# Side-Chain Requirements of a Minibinder Against a Knr4/Smi1-like Protein

The target was a Knr4/Smi1-like domain-containing protein from Hirschia sp., possibly a single domain of the full protein. Its site combined helices, strands and loops, and presented both hydrophobic and charged side chains to a helical minibinder of 94 residues.

Target sequence: MSLSGDDARQAIRSTRKRLKDLGSEAARRLKPGHKIGGAKLAHTFPELSVPDDLYALWQETDGVDLEGDPALDALWLDGMNAFLSEEEAIDDYVMASRLQADEPEFGQYWPRGFVPVASPGEGSRLLVNCVKGSPTHGALYMLDHGVGLSRMTISLGQYFETILDWVDTNSLRINRDGVVELNLDASMKVAHTMNPGCDAWDDAMPPAHETRDWVGRREGNS

Starting binder sequence: GEEKREKVIELIEELIEEYEELLEQVEDSGPAAERLYEKIKYQLDYLEAVLEAIEEDDDFSEDELKFIYLQLIIMEYLGVKDFKKVIERIMGNE

Computed backbone of the complex, before any changes:
Amino acid sequence: MSLSGDDARQAIRSTRKRLKDLGSEAARRLKPGHKIGGAKLAHTFPELSVPDDLYALWQETDGVDLEGDPALDALWLDGMNAFLSEEEAIDDYVMASRLQADEPEFGQYWPRGFVPVASPGEGSRLLVNCVKGSPTHGALYMLDHGVGLSRMTISLGQYFETILDWVDTNSLRINRDGVVELNLDASMKVAHTMNPGCDAWDDAMPPAHETRDWVGRREGNS
Amino acid sequence: GEEKREKVIELIEELIEEYEELLEQVEDSGPAAERLYEKIKYQLDYLEAVLEAIEEDDDFSEDELKFIYLQLIIMEYLGVKDFKKVIERIMGNE
């Protein structure tokens, strides 16, 4: 289900409020957005078709505040990722572009035109498809080092609606340290139901030492 | 191939060394560093498991090796960079 930019803005605002009210340290640390959020990205990379949801994100928040040496997982708004400022996203996209030039096959994992919006701080990324004319323009993808590229939601706004359902179904809780924690099985079932056709929620990947099969899985998932 | 398998093994071994160095930097450095240690350790364990699997089985396909290689490139260029950035912040180095 696709959301308009206004709907996405409301989902982001609601998620921030709900998580902050529940005691999320990450939600407390979200920096205010800017009226012109998203414009620097669009100006810097005119070949991108920046979706309304991405403008909405940086207009509502400019990512998580890192001051005070927070624990890495205390930065994770969704229990998995810290949201980036627009400037951090641009810097990260520039780095990805250089890697794509140096390692042409890298584009299978981080396609050109996919803009990073969040990271756990461990090498993985959440990417928004900003490719003009793409069949999945505006979709949110997860790039995970042990899994590869998988689609999470049809839009960034839908992802924030998914987080809200995790709250509503008690699949998400916040511990006494303010860290967001997910009940893995429950959260994946909710996300799978909310995001039909998005393969990120089909199964948990076992560690490589337990099965060889997932090592080749992404190459056969087309 | 055998050439791609050797290239993958070499990169894994280089990454293991690099991740071990990251762990040494954060060992016994307080609560924030302890959680970072756990995240680095998890990825190091993954690298060691993949290395063991490839070394014990010479029947990995070219496509499997390509997939592993690209994942390792993510770890080298994104994972290591991300961890170094966090370590510098925690240790007071900018």
């Amino acid at each position: 289900m696709s959301l308009s930019g206004d709907d996405a803005r409301q989902a982001i605002r609601s998620t921030r409020k709900r998580l902050k009210d529940l005691g999320s340290e990450a939600a407390r640390r979200l920096k205010p957005g800017h009226k012109i959020g998203g414009a620097k990205l669009a100006h810097t990379f005119p070949e991108l078709s920046v979706p309304d949801d991405l403008y909405a994100l940086w207009q509502e928040t400019d990512g998580v505040d890192l001051e005070g040496d927070p624990a890495l997982d205390a930065l994770w708004l969704d229990g998995m990722n810290a949201f980036l400022s627009e400037e951090e996203a641009i810097d990260d996209y520039v780095m990805a572009s250089r890697l794509q030039a140096d390692e042409p096959e890298f584009g299978q994992y981080w396609p050109r035109g996919f803009v990073p919006v969040a990271s756990p701080g461990e090498g993985s990324r959440l990417l928004v498809n900003c490719v003009k004319g793409s069949p999945t323009h505006g979709a949110l993808y997860m790039l995970d080092h042990g899994v590869g590229l998988s689609r999470m939601t049809i839009s960034l706004g839908q992802y924030f609606e998914t987080i809200l359902d995790w709250v509503d179904t008690n699949s998400l809780r916040i511990n006494r340290d303010g860290v967001v924690e997910l009940n893995l099985d429950a959260s994946m079932k909710v996300a799978h139901t909310m995001n039909p056709g998005c393969d990120a929620w089909d199964d948990a990947m076992p560690p490589a030492h337990e099965t060889r099969d997932w090592v080749g899985r992404r190459e056969g998932n087309s | 191939g055998e050439e791609k398998r050797e290239k993958v093994i070499e990169l894994i071994e280089e990454l293991i060394e690099e991740y071990e160095e990251l762990l040494e930097q954060v060992e016994d450095s307080g609560p924030a560093a302890e959680r970072l240690y756990e995240k680095i350790k998890y990825q190091l364990d993954y690298l060691e498991a993949v290395l063991e699997a490839i070394e014990e089985d010479d029947d990995f396909s070219e496509d499997e090796l390509k997939f592993i290689y690209l994942q390792l490139i993510i770890m080298e260029y994104l994972g290591v960079k991300d961890f170094k950035k966090v370590i510098e912040r925690i240790m007071g180095n900018e």

Every structure and binding effect described here was a computational prediction, and none was measured. Mutations were made only in the binder, and each mutant was built on and compared with the incumbent, the best design up to that point.

## The binder's second and third helices

Taken on its own, E64M appeared to disfavor predicted binding strongly. In the third helix, E64 had formed a salt bridge with target R212, which uncharged methionine could not replace. The mutant could not be placed on the target with confidence, suggesting that this charge pair helped to anchor the binder.

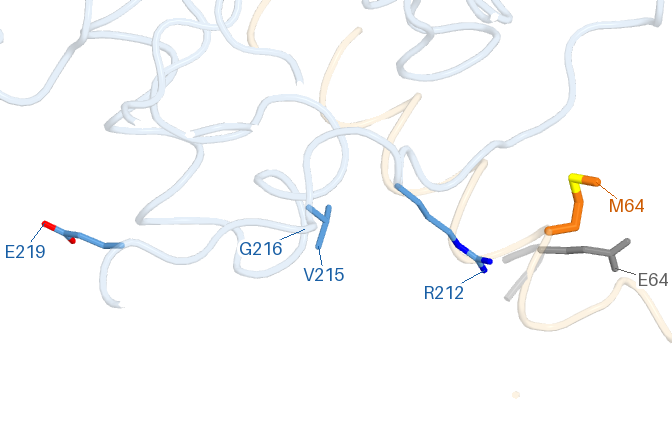
The E64M mutation near target R212, V215 and E219, with the old side chain in gray, the new one in orange and target residues in blue. Each close-up shows one of several predicted models, with close polar atoms joined by dashes; a bond that most other predictions lack is treated as absent in the text.

Our model suggested that R35L/L78I hindered recognition of the target. R35, in the second helix, had paired with target D73, while L78, in the third, had rested against target M95, W110, G123 and R125. One mutation removed a charge and the other moved a branch closer to the backbone, but without a reliable complex neither could be singled out.

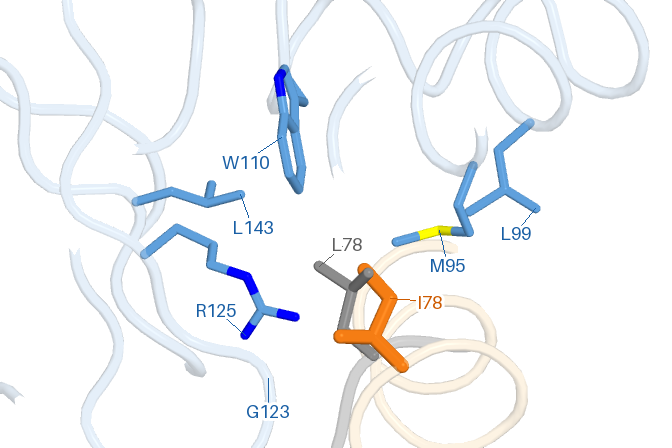
L78I among target M95, W110, G123 and R125.

For the L70K/Y77T variant, the predicted strength of binding shrank. Along the third helix, L70 had lain against target E105 and Y109, and Y77 against target L99. Burying a lysine or shortening the tyrosine might have been costly, although the binding mode was too uncertain to tell.

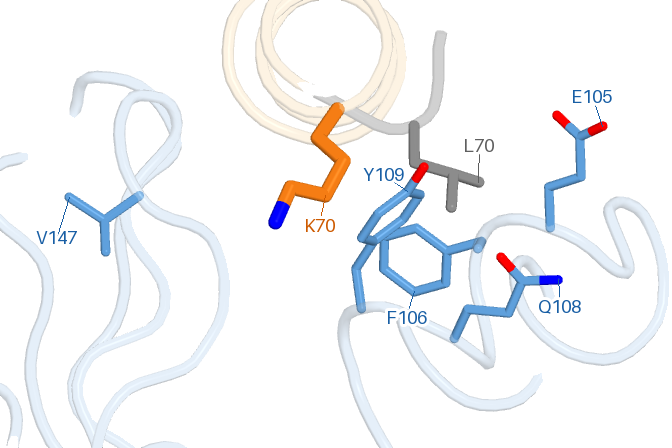
L70K beside target E105, F106 and Y109.

Y46R/D57H/L70G/D82E was expected to render the binder less potent at binding than the incumbent. Y46 had contacted target W214, the loop residue D57 had paired with target R212, and D82, in the third helix, with target R125. Disturbing these contacts, or loosening the helix with glycine at position 70, could each have contributed. No dependable pose emerged to separate them.

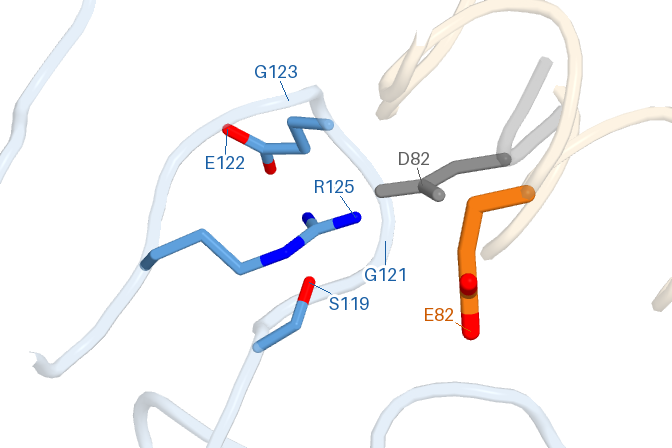
D82E near target G121, G123 and R125.

What F67H/I74L produced was weaker predicted binding, again with an unresolved placement. Both positions lay in the third helix, where F67 had met target Y109, V147 and W214, and I74 had met target F106, Y109, L143 and H145. Polar histidine plausibly suited that greasy surface poorly, but the mutations were not separated. The starting design remained the incumbent.

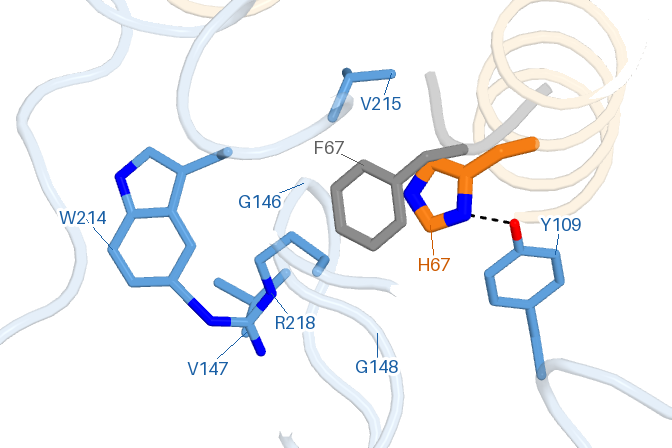
F67H beside target Y109, V147 and W214.

## Around target E122, W110 and H145

Seemingly, the modelled affinity of the E27K/K39R variant was higher than that of the incumbent. Position 27, in a loop, made no lasting contact with either side chain. In the second helix, K39 had lain against target L72 and W76, whereas R39 kept W76 and formed a salt bridge with target E122. Arginine's broad charged group offered a plausible explanation, though it was not tested alone. Both mutations were carried forward.

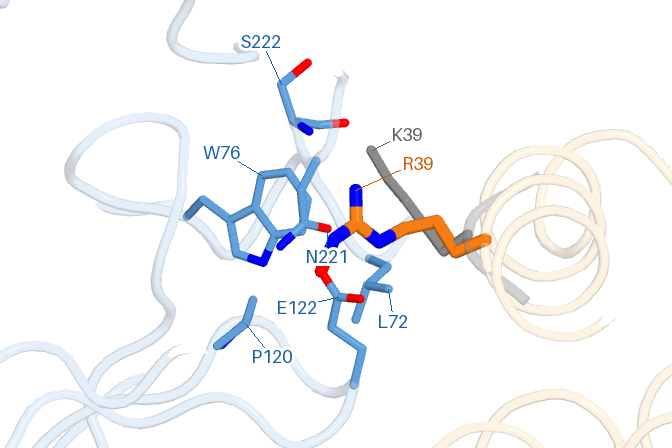
K39R near target L72, W76 and E122.

Taken on its own, L78F appeared to favor predicted binding greatly, and it joined the incumbent. Phenylalanine retained the leucine's contacts with target M95, W110, G123 and R125 and also reached target D92, A96 and L99. The larger, flat ring probably filled a hollow that aliphatic side chains left partly empty. Elsewhere, R39 gained a hydrogen bond to the backbone of target P120.

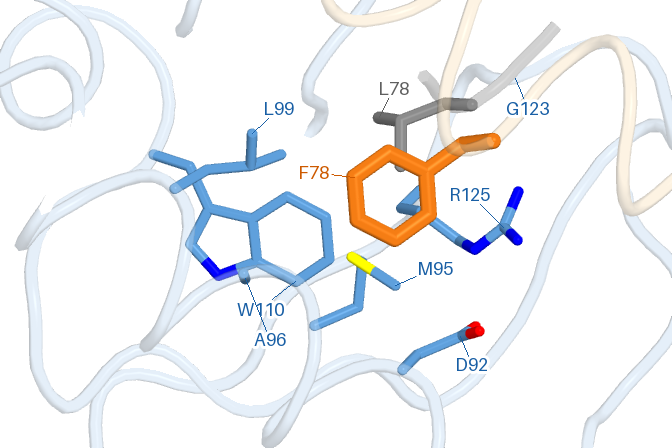
L78F among target D92, M95, A96, L99 and W110.

Our model suggested that Q71L hindered recognition of the target. In the incumbent, this third-helix glutamine had hydrogen-bonded to target H145. Leucine still lay against H145 and reached target W214, but could not form the bond. The added hydrophobic contact apparently did not compensate for losing a polar group.

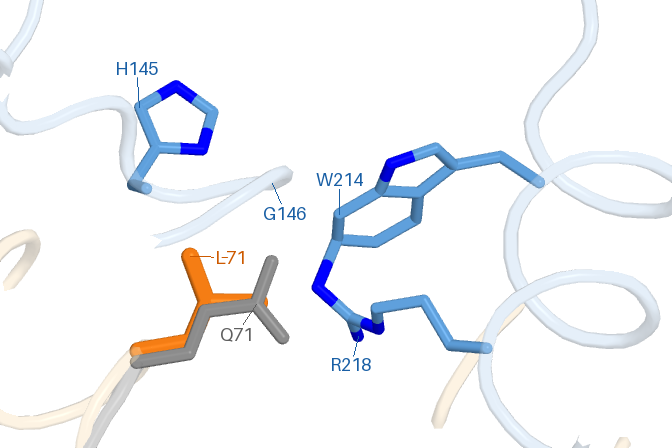
Q71L beside target H145 and W214.

For the F60W/F67Y variant, the computed strength of binding shrank. In the loop preceding the third helix, F60 had rested on target R212, whereas tryptophan only grazed target V215. Y67 hydrogen-bonded to the backbone of target V147 but gave up the phenylalanine's packing against target Y109, G146 and V147. Either enlarged ring might have fitted less closely.

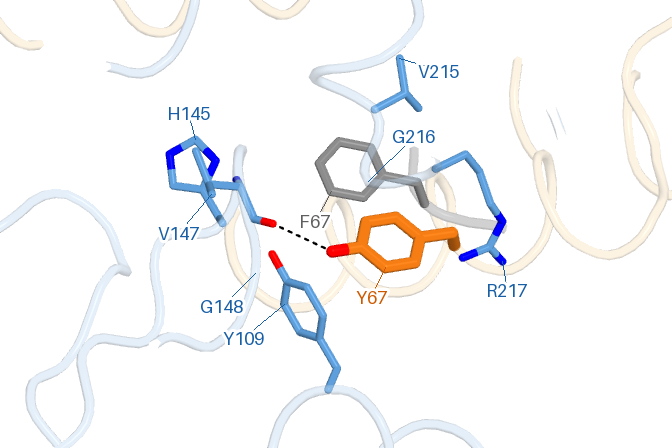
F67Y near target Y109, V147 and G148.

Q71D was predicted to render the binder more potent at binding than the incumbent, and it was retained. Aspartate stayed against target H145 but exchanged the glutamine's hydrogen bond to it for bonds with target Y109 and the backbone of target G146. Together with the leucine result, this suggested that the position suited a short hydrogen-bond acceptor.

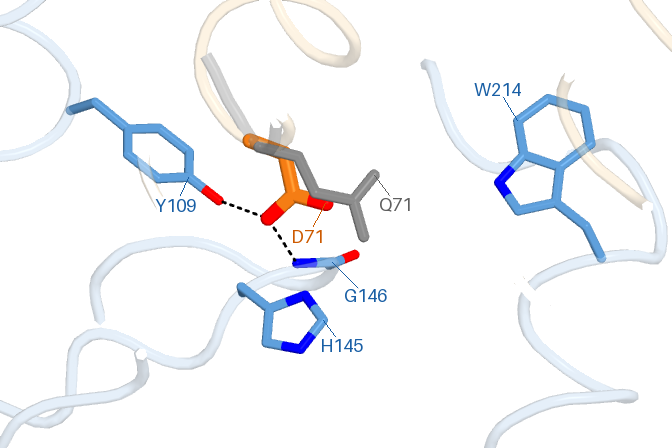
Q71D among target Y109, H145 and G146.

## The ends of the binder's third helix

What V86I/E94Y produced was essentially unaltered predicted binding, and the incumbent stood. Near the end of the third helix, isoleucine lay against target L72 just as valine had. The terminal E94 had only brushed target G68, and tyrosine made no persistent contact, so neither larger side chain found a new partner.

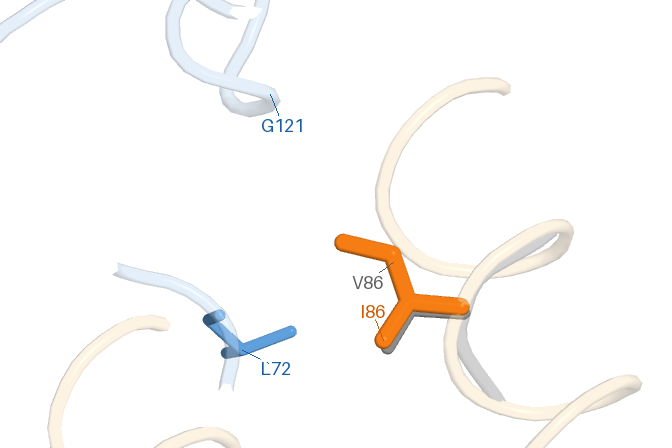
V86I beside target L72 and G121.

Seemingly, the modelled affinity of the K7N/F60Y/D63H/D82N variant was far lower than that of the incumbent. D82 had paired with target R125 and hydrogen-bonded to the backbone of target E122 and G123. Neutral asparagine lost these interactions, bonding instead to the backbone of target G121, and the binder shifted. Y60 kept target R212 but lost W214, H63 met target V215, and N7 stayed clear of the target. The missing carboxylate was a likely cause, though not an isolated one.

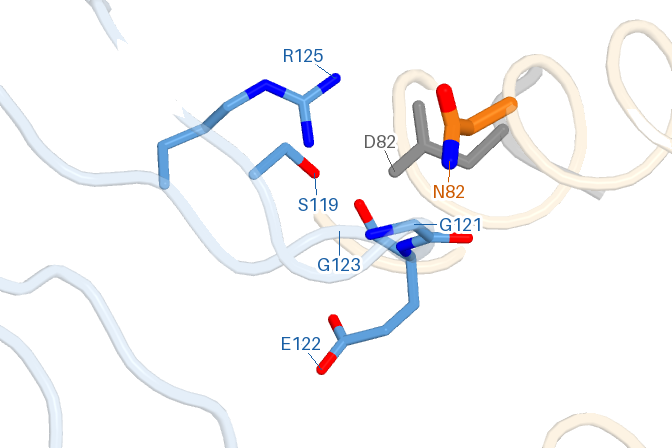
D82N near target G121, E122, G123 and R125.

Taken together, K81R/D82S appeared to disfavor predicted binding strongly. K81 had formed a salt bridge with target D92, which arginine scarcely reached. Serine hydrogen-bonded to target R125 but lacked the aspartate's charge and backbone bonds. The binder again shifted, and F78 lost contact with target G123. Either broken salt bridge could have contributed.

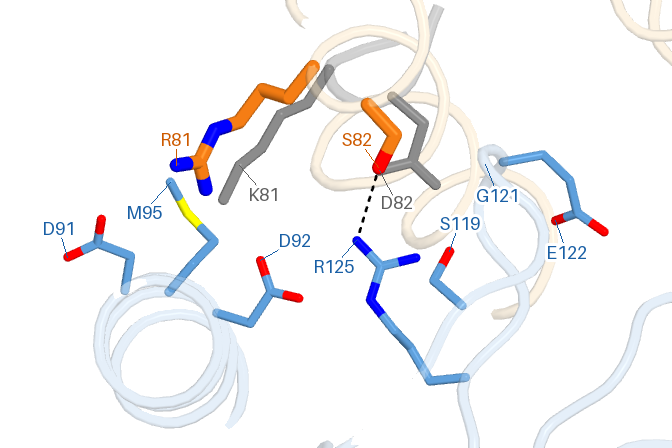
K81R and D82S near target D92, E122 and R125.

## The rim and the aromatic patch at target Y109

Our model suggested that A32K did not appreciably affect recognition of the target, and it was not adopted. In the second helix, alanine had been almost out of reach of target D69, with which lysine formed a salt bridge. An exposed charge pair may have gained little over hydration, and binder K81 also moved close to the like-charged target R125.

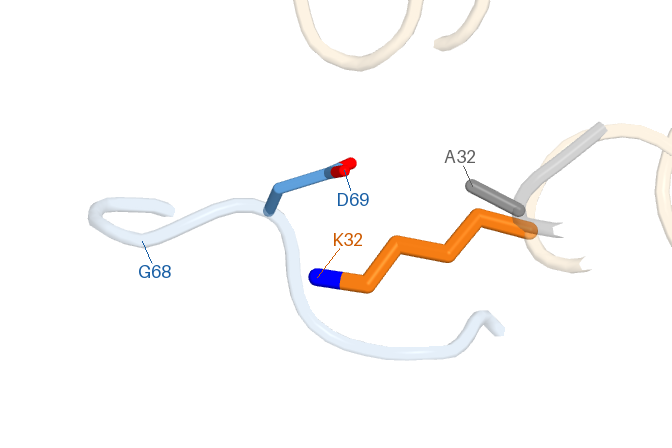
A32K beside target G68 and D69.

For the L70A variant, the predicted strength of binding persisted, leaving the incumbent in place. Leucine had contacted target E105, F106 and Y109, while alanine kept only Y109. The leucine's bulk thus seemed dispensable. The earlier losses involving this position might have reflected properties of lysine and glycine, or their accompanying mutations.

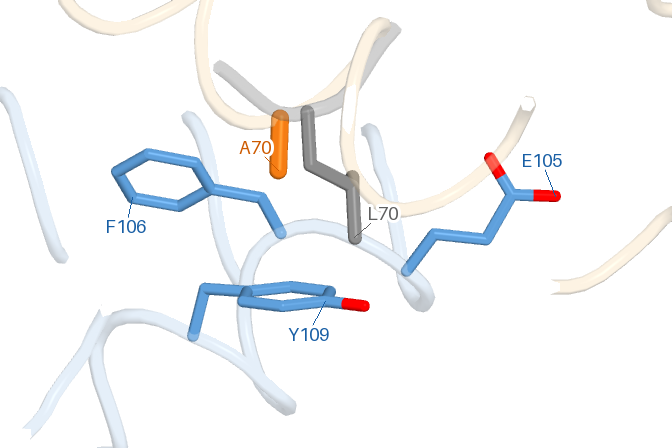
L70A beside target E105, F106 and Y109.

E17P/A32K/L70A/I74L was expected to render the binder more potent at binding than the incumbent, and all four mutations were carried forward. L74 kept target F106, Y109 and G123, exchanging H145 for W110 and L143. K32 engaged target D69 through both side chain and backbone, and A70 lay against target E105 and Y109. Position 17, in the first helix, remained away from the target, so contacts did not explain any role for proline.

Since A32K and L70A had each been neutral, improved hydrophobic packing by L74 was a reasonable inference. However, I74L was never isolated and had fared worse alongside F67H, so the gain may have depended on the combination.

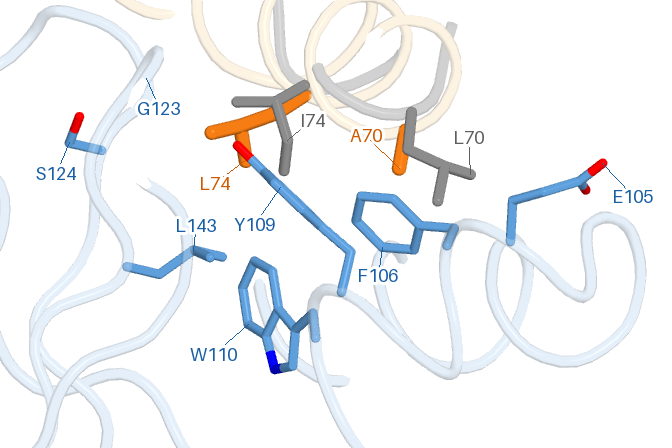
I74L and L70A near target F106, Y109, W110 and L143.

What Q43H produced was nearly unaltered predicted binding, and the glutamine stayed. This second-helix residue had hydrogen-bonded to the backbone and side chain of target E122 and lain against target H145. Histidine preserved the backbone bond and contacted both residues, apparently serving as an equivalent polar partner.

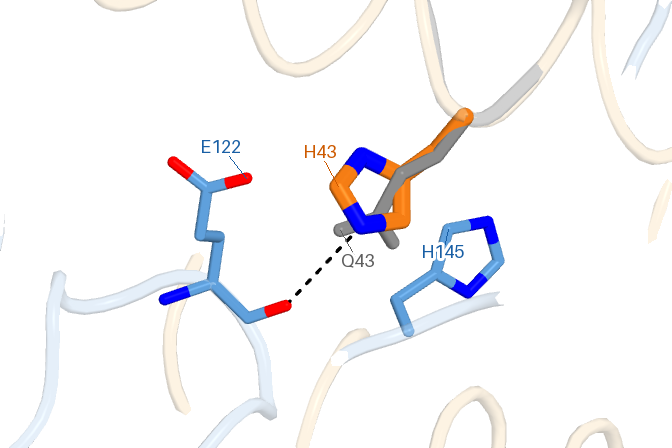
Q43H beside target E122 and H145.

Seemingly, the modelled affinity of the V86D variant was about the same as that of the incumbent, which was kept. Aspartate all but lost the valine's contact with target L72, while binder R39 regained target W76 and P120. Tolerance of a charge here suggested a peripheral, solvent-accessible position.

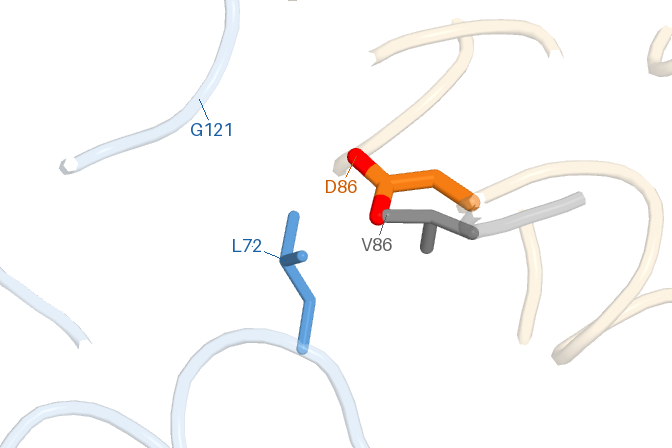
V86D beside target L72 and G121.

## The complete interface

The best design overall carried E17P/E27K/A32K/K39R/L70A/Q71D/I74L/L78F. It was predicted to bind far better than the starting design, with a confidently modelled interface.

Final binder sequence: GEEKREKVIELIEELIPEYEELLEQVKDSGPKAERLYERIKYQLDYLEAVLEAIEEDDDFSEDELKFIYADLILMEYFGVKDFKKVIERIMGNE

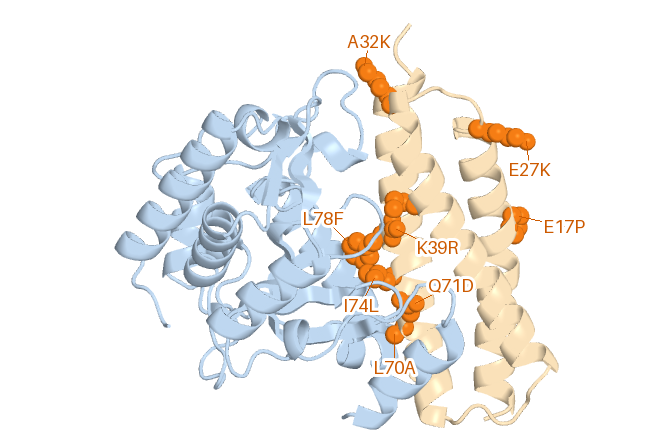
The final complex, with the target in pale blue, the binder in pale orange and side chains that differ from the start as orange spheres.

The predictions favored a third helix that combined hydrophobic packing with well-placed carboxylates. Single mutations gave the clearest support for phenylalanine at binder position 78 against target M95, A96 and W110, aspartate at 71 bonding to target Y109 and G146, and glutamate at 64 facing target R212. Combined mutations pointed less firmly to aspartate at 82 for target R125 and its neighboring loop, arginine at 39 for target E122, phenylalanine at 60 and 67, and an aliphatic residue such as leucine at 74.

Binder positions 32, 43, 70 and 86 tolerated the single mutations tried. The predictions argued against replacing the polar groups at 64 or 71 with hydrophobic ones and, more tentatively, against neutralizing D82 or adding polarity to the ring at 67.